The target is a bacterial protein containing a nucleotidyltransferase domain. The site considered here spans helices, strands and nearby loops, mixing hydrophobic side chains with charged ones, and the binder is a nanobody.

Target sequence: MNPKIQTILSQLKAQLQSLYGDRLVNLILFGSQARGDAVFGSDIDVLVVLTGPVKLGEEIKRTGHIVADLSLKNDEVISCLFMETEHFFNRQGPLLRNIRKEGVIV

Starting nanobody: EVQLVESGGRLVRTGGSLRLSCAASGRTSSMKFIGWFRQAPGKEREVVAAIFVGGSRIWHADFVKGRFTISRDNAKNTVYLQMNSLKPEDTAVYYCAAGLSYSSREGDDWYWGQGTQVTVSS

This is the structural model for those sequences.
């Protein structure tokens, strides 16, 4: 994993840990950055795994300034998906299968 | 490839305790997730507890929190589920499952054991 991407993810994790506390179960990099086939302009795709109910609109509101600031500061696009832990482990589908196979735990 | 073998399931009375074991063999160094799932007759399989390998992060479902504890012995490649204060609704087949970084199976994201039956009587 690119050292720049590692630094961005460490900063994101620290801020999300401060925001969510014990609700934050894990942060998982997926997509091209995780596979190692990212090209210039590739997003940094991150799955945020939380305990308790996930309300997408509220999670976006809570994290928006963190994501925006890190994206601007580093000239990268950070894209976050939010998911309940039970959903991550119990549900099927191509996206989750890929994340569970290729994802990098931050 | 990884093989998972569960053991320890049996009949116990309400309020009793039981420890399940899952022995892992094969390419265990590539495991990213390992956990316990259960399936009662006529119900969907559901996650009970999991370990995120590498970070040592553990997680327990709310319906077992405070009663069940997942743990891992890396030296023995064995994962445990300590089950206390058992209730009739805990009756199920319990499966050990592992998610791997690199799988040779097309389409698969989990390797499953054969399951071990836990029955909790009134």
């Amino acid at each position: 994993m690119n050292p720049k991407i590692q630094t961005i993810l460490s900063q994101l994790k620290a801020q999300l840990q401060s925001l969510y506390g014990d609700r934050l179960v894990n942060l998982i990099l997926f997509g091209s950055q995780a596979r190692g086939d990212a090209v210039f302009g590739s997003d940094i795709d991150v799955l945020v795994v939380l305990t308790g109910p996930v309300k997408l609109g509220e999670e976006i509101k809570r994290t928006g300034h963190i994501v925006a600031d890190l994206s601007l500061k580093n000239d990268e696009v950070i894209s976050c998906l939010f998911m309940e832990t039970e959903h991550f482990f119990n549900r099927q589908g191509p996206l989750l299968r890929n994340i569970r196979k290729e994802g990098v735990i931050v | 490839e990884v093989q998972l073998v569960e053991s320890g399931g049996r009949l116990v009375r309400t309020g009793g305790s039981l420890r399940l074991s899952c022995a892992a063999s094969g390419r265990t160094s590539s495991m990213k997730f390992i956990g316990w799932f259960r399936q009662a007759p006529g119900k969907e399989r559901e996650v009970v507890a999991a370990i995120f390998v590498g970070g040592s992060r553990i997680w327990h479902a709310d319906f077992v929190k405070g009663r069940f504890t997942i743990s891992r012995d890396n030296a023995k490649n064995t994962v445990y589920l300590q089950m206390n204060s058992l209730k009739p609704e805990d009756t199920a087949v319990y499966y050990c499952a592992a998610g791997l970084s690199y799988s040779s199976r097309e389409g698969d994201d989990w390797y499953w054991g054969q399951g071990t039956q836990v029955t909790v009587s009134s």

All structures and binding outcomes described here are computed, not measured. Each round compares a variant with the reference, the best design up to that point. Residues are numbered sequentially along each chain, without an antibody numbering scheme, and every replacement is in the binder.

## Round 1: R57K/G99V

With R57K/G99V, predicted binding is greatly improved. In CDR2, K57 still rests against target V25 and hydrogen bonds to the backbone of target L24, though arginine's bond to the V25 backbone is gone. In CDR3, V99 grazes target R100 and K101, where glycine had no lasting contact. Binder K32 also gains contact with target I105. The replacements cannot be credited separately, and both enter the reference.

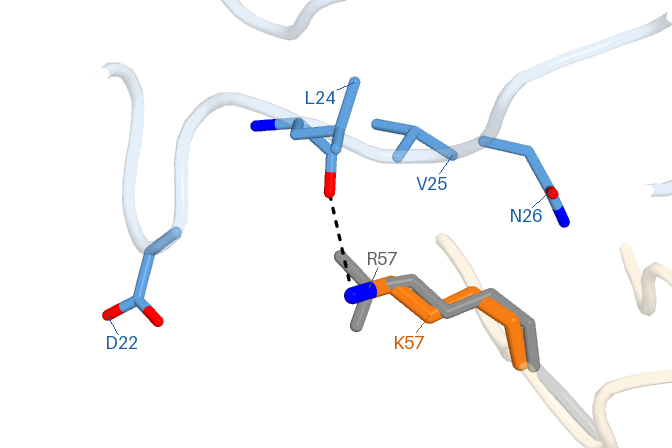
R57K beside target L24, V25 and N26, with the old side chain gray, the new one orange and target residues blue. These views use one predicted model apiece and draw its polar contacts as dashes; some don't hold up in repeat predictions, and the text doesn't count them.

## Round 2: W110F

W110F leaves predicted binding essentially unchanged. The smaller CDR3 ring meets target F89 and R100 as tryptophan does, although binder D109 stops packing against R100. A single aromatic ring appears sufficient, but the reference keeps W110.

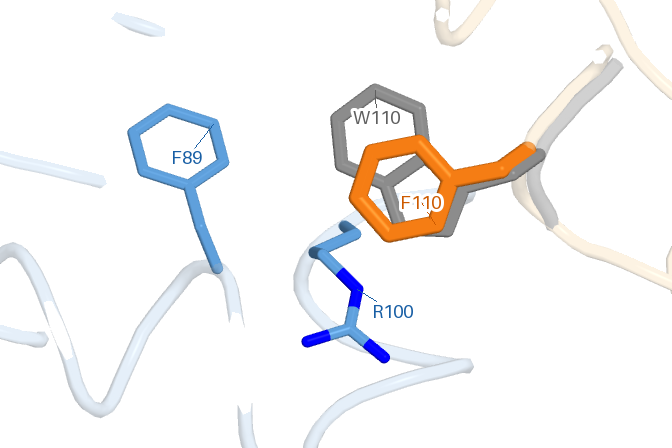
W110F with target F89 and R100.

## Round 3: F52Y/L100V

Predicted affinity decreases sharply with F52Y/L100V. In the reference, CDR2's F52 lies against target V25, N26, F89 and I105, while CDR3's L100 only brushes target K101. The variant cannot be placed reliably on the target. Tyrosine's hydroxyl may fit poorly in this mostly nonpolar patch, though L100V could also be responsible.

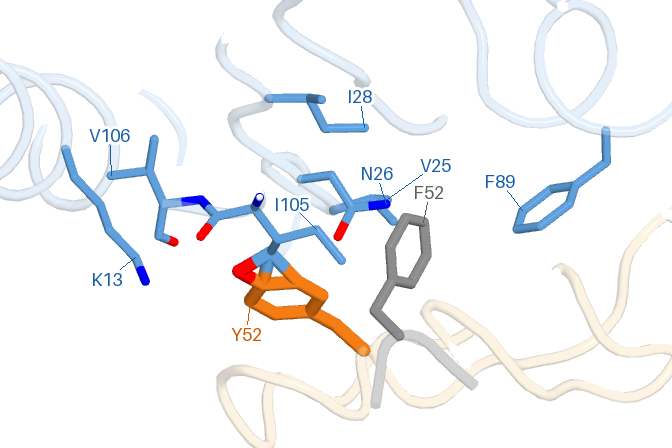
F52Y among target V25, N26, F89 and I105.

## Round 4: G55D

G55D increases predicted affinity. This CDR2 glycine has no stable contact, whereas aspartate forms a salt bridge with target K13 and a hydrogen bond with target N26. A short, charged side chain seems well matched to these polar neighbors. Binder W59 and V99 also gain packing against target F89 and R100, respectively. D55 is carried forward.

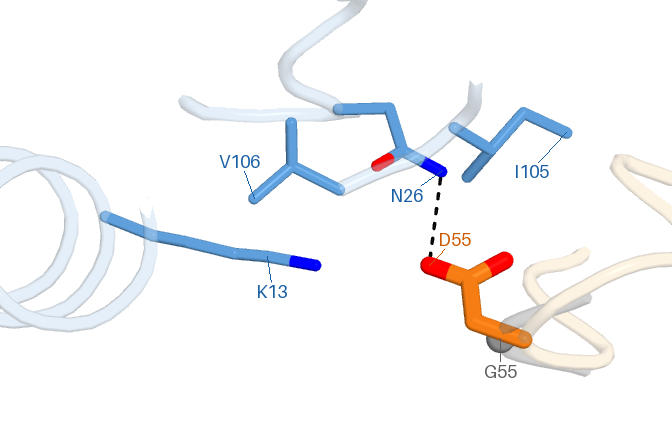
G55D near target K13 and N26.

## Round 5: G54Y/R105G

For G54Y/R105G, predicted binding is reduced. Y54 in CDR2 turns a glancing contact with target I105 into real packing, and G105 in CDR3 keeps the backbone hydrogen bond to target K101. However, binder W59 loses target V25. Removing one glycine and adding another may alter the loops' preferred shapes, but the cost cannot be assigned to either.

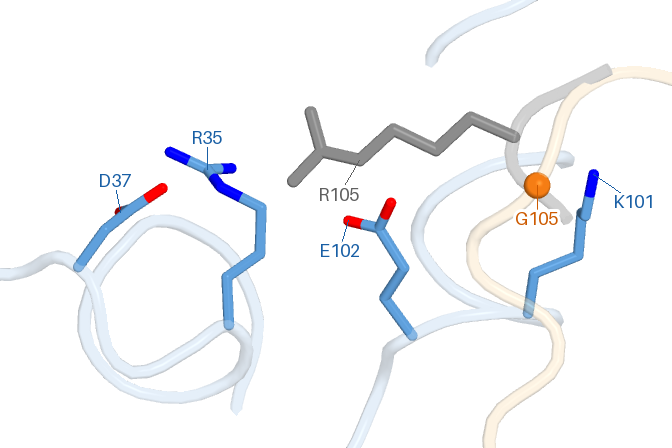
R105G with target R35, D37, K101 and E102.

## Round 6: D55Y

D55Y strongly reduces predicted binding. Tyrosine trades the salt bridge with target K13 for a hydrogen bond and spreads over target K13, N26, I105 and V106. The hydrogen bond to N26 disappears, binder F37 loses target F89, and binder F52 loses target I105. The bulky ring may gain its contacts at its neighbors' expense.

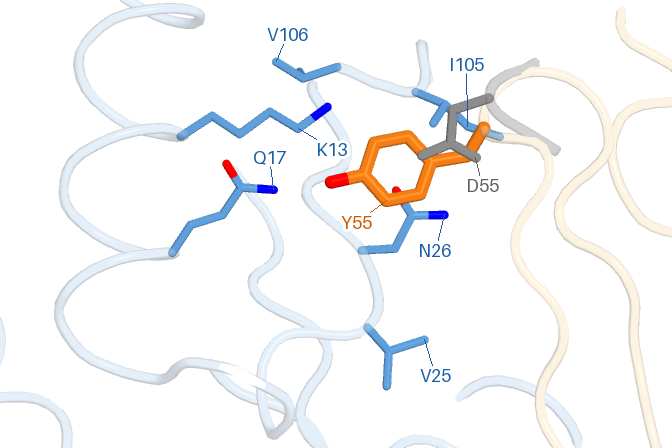
D55Y against target K13, N26, I105 and V106.

## Round 7: R105K

Predicted binding is about the same with R105K. Binder residue 105 bonds to target K101 through its own backbone, which lysine supplies just as arginine does. Binder F33 loses touch with target I105 at no evident cost. R105 stays.

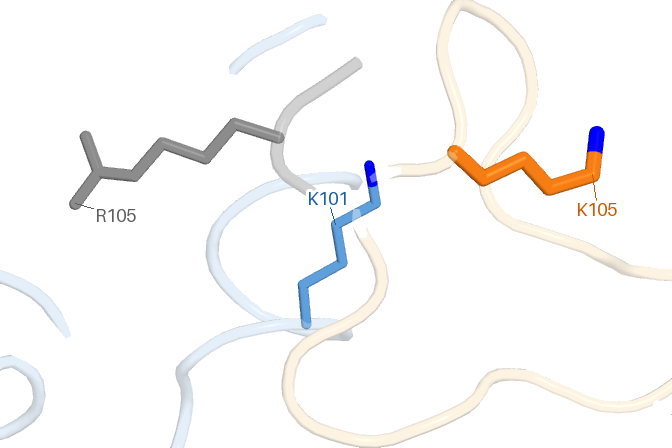
R105K near target K101, with the old binder overlaid on the new pose.

## Round 8: F52V

F52V brings a large decrease in predicted affinity. Valine still reaches target N26 and I105 but no longer V25 or F89. Nearby packing suffers too, as binder F33 loses target I28 and binder F37 loses target F89. This single replacement suggests that the phenyl ring is needed to span the hydrophobic patch.

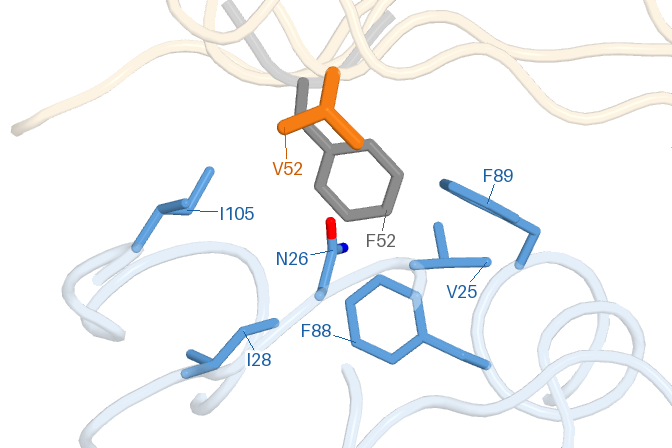
F52V facing target V25, N26, F89 and I105.

## Round 9: G107D

With G107D, predicted binding is effectively unchanged. This CDR3 position swaps a faint contact with target K101 for equally faint ones with target Q92 and R97. The backbone of binder E106 gains a hydrogen bond to R97, while binder D55 loses its salt bridge to target K13. These shifts may offset each other, and G107 remains.

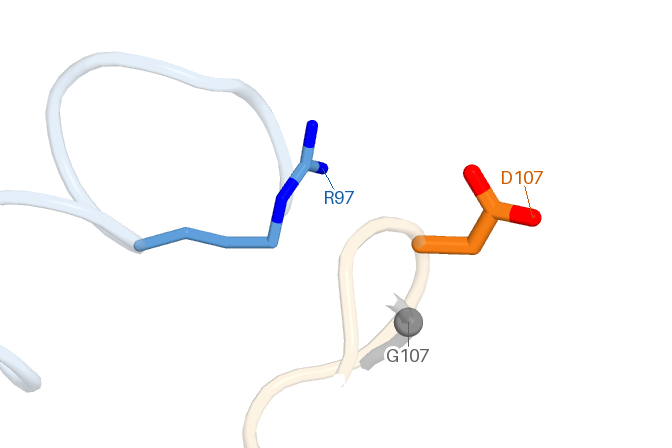
G107D near target R97, with the old binder overlaid on the new pose.

## Round 10: W59H/R105D

W59H/R105D decreases predicted affinity. In CDR2, histidine retains tryptophan's contacts with target T85, E86 and F89 but falls short of V25. D105 preserves the backbone bond to target K101. The smaller ring is a plausible cause, although the pair does not isolate it.

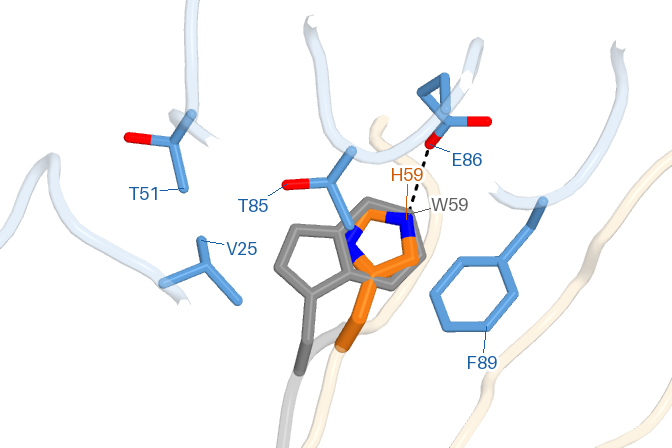
W59H with target V25, T85, E86 and F89.

## Round 11: F33M

Predicted binding is greatly reduced by F33M. In CDR1, F33 nestles among target I28, F88, F89, R100 and I105, and methionine keeps only F88 and R100. Hydrogen bonds from binder K32 to target R100 and from binder R105 to target K101 also go. A flexible chain probably fills this space less well than the ring.

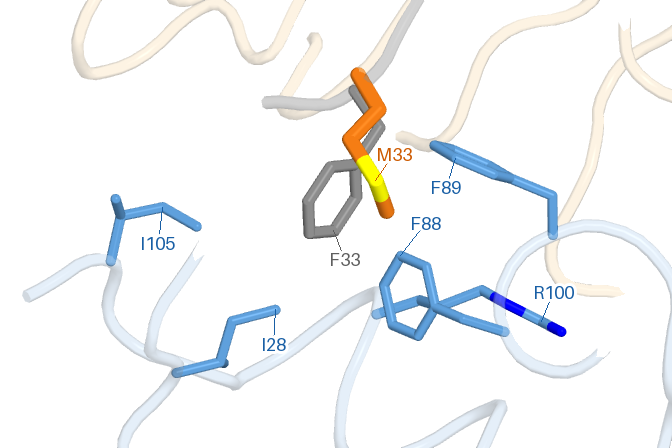
F33M among target I28, F88, F89, R100 and I105.

## Round 12: F52M/E106H

F52M/E106H sharply decreases predicted affinity. M52 holds on to target V25 and F89 but gives up N26 and I105, while H106 in CDR3 loses glutamate's marginal contact with target K101. Binder F33 and F37 shed the same contacts as with F52V, which points toward position 52 without clearing E106H.

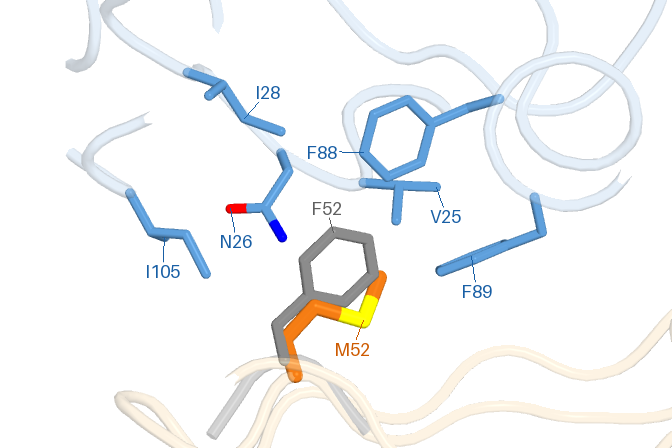
F52M beside target V25, N26, F89 and I105.

## Round 13: W59N/V99Y

With W59N/V99Y, predicted binding is much reduced. Asparagine touches only target T85, leaving V25, E86 and F89 without tryptophan's broad cover. Y99 keeps valine's contact with target R100 and adds K101. Lost packing at position 59 would fit round 10, but the bulk of Y99 may contribute.

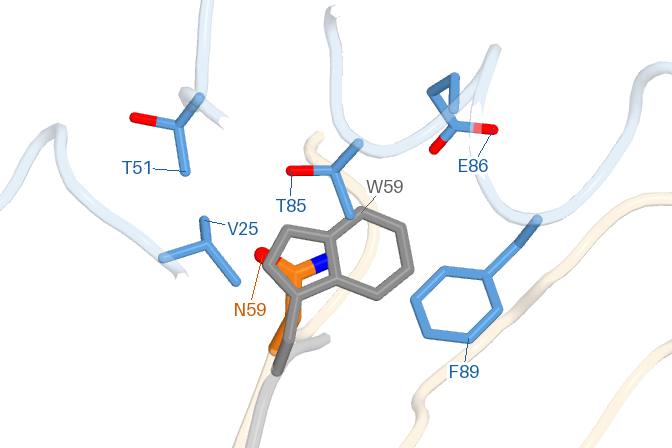
W59N with target V25, T85, E86 and F89.

## Round 14: R105E

R105E leaves predicted affinity roughly level. Despite the reversed charge, the backbone hydrogen bond to target K101 persists and no other contact changes. Together with R105K, this suggests that side-chain charge matters little here. The reference stands.

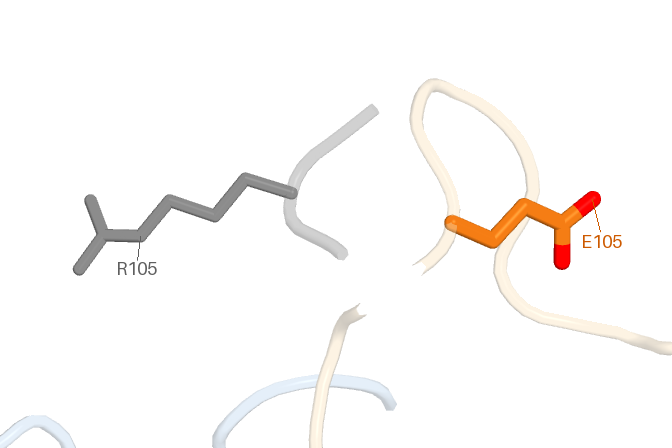
R105E, with the old binder overlaid on the new pose and no target residue close enough to draw.

## Round 15: D109Y

Predicted affinity decreases steeply with D109Y. In CDR3, D109 forms a salt bridge with target R100 and sits against target R97 and K101. The variant gives no trustworthy pose, so its contacts are unknown. A large neutral ring presumably makes a poor substitute for a compact negative charge among these basic residues.

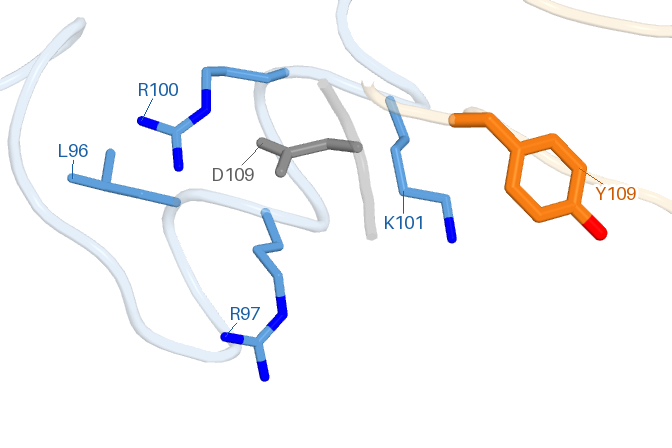
D109Y near target R97, R100 and K101, with the variant overlaid on the earlier pose.

## Round 16: K32D

K32D greatly reduces predicted binding. Lysine reaches from CDR1 to hydrogen bond with the backbone of target R100, K101 and G103, at the end of a helix. With aspartate, the binder's placement becomes uncertain. A likely reason is that a carboxylate cannot donate hydrogen bonds to backbone carbonyl oxygens and tends to repel them.

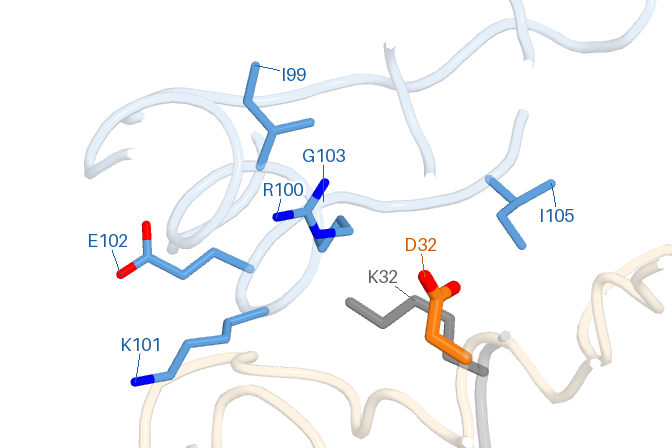
K32D near target R100, K101 and G103, with the variant overlaid on the earlier pose.

## Round 17: F33L

After F33L, predicted binding is about unchanged. Leucine lets go of target I28 and I105 but keeps F88, F89 and R100. Methionine loses F89, so that contact may be the important difference. Binder K32 also loses hydrogen bonds to target R100 and K101, and the contacts do not explain why this costs so little. F33 is retained.

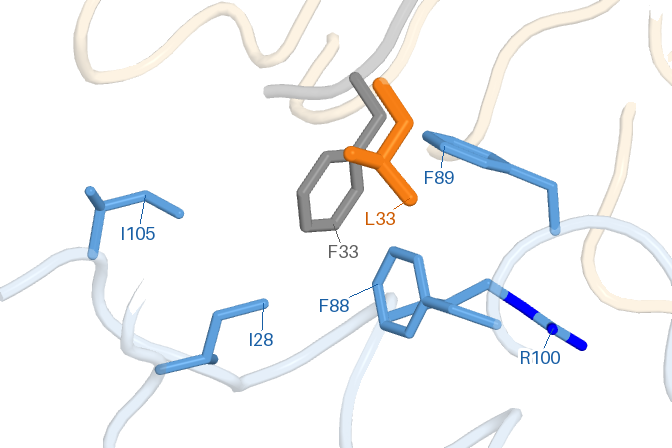
F33L among target I28, F88, F89, R100 and I105.

## Round 18: K32N

K32N improves predicted binding. Asparagine keeps the hydrogen bonds to the backbone of target R100 and K101, giving up G103. Unlike the similarly sized aspartate, it has an amide that can donate to carbonyls, which probably explains their opposite outcomes.

Its advantage over lysine is less clear. Binder V99 gains packing against target K101, but binder F33 loses target I28 and I105, and binder D55 loses its salt bridge. N32 joins the reference.

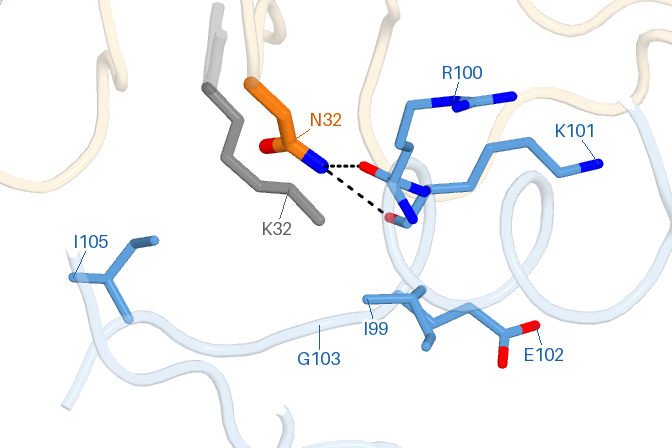
K32N beside target R100, K101 and G103.

## Round 19: D55I

D55I causes a large decrease in predicted affinity. Isoleucine touches target I105 as aspartate does, but cannot hydrogen bond to target N26, and binder F52 loses its contact with N26 too. Since this reference already lacks the salt bridge to target K13, aspartate's value appears to extend beyond that pairing.

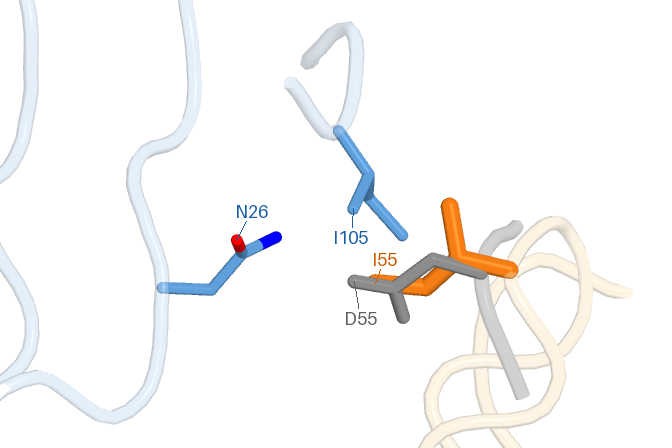
D55I with target N26 and I105.

## The best design and what the target wants

The best design in the series is the round 18 variant, K32N/G55D/R57K/G99V. Its interface is modelled with confidence, and its predicted binding is greatly improved over the start.

Final nanobody: EVQLVESGGRLVRTGGSLRLSCAASGRTSSMNFIGWFRQAPGKEREVVAAIFVGDSKIWHADFVKGRFTISRDNAKNTVYLQMNSLKPEDTAVYYCAAVLSYSSREGDDWYWGQGTQVTVSS

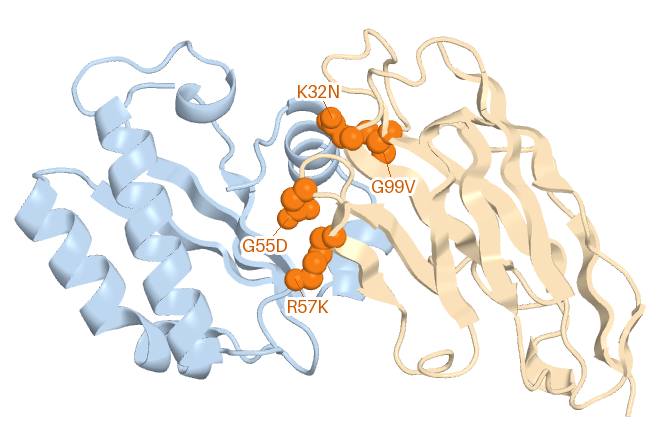
The final complex, with the target pale blue, the binder pale orange and side chains that differ from the start as orange spheres.

The predictions favor broad hydrophobic cover around target F89, supplied by binder F33, A50, F52, W59 and W110 together with framework residues F37 and V47. Phenylalanine is the best residue tried at position 52. Tryptophan appears preferred at 59, although it is only replaced alongside other changes. Position 33 accepts phenylalanine or leucine, and 110 accepts tryptophan or phenylalanine.

Around that core, the predictions favor specific polar partners: a hydrogen bond donor at binder position 32, preferably asparagine, for the backbone of target R100 and K101; aspartate at 55 for target N26; and aspartate at 109 for target R100. Binder K57 and V99 are favored as a pair, while position 105 makes its contact through the backbone and tolerates either charge.

For predicted affinity, the binder changes to avoid are aspartate at 32, methionine at 33, a small side chain at 52, bulky or hydrophobic residues at 55, and tyrosine in place of the acid at 109.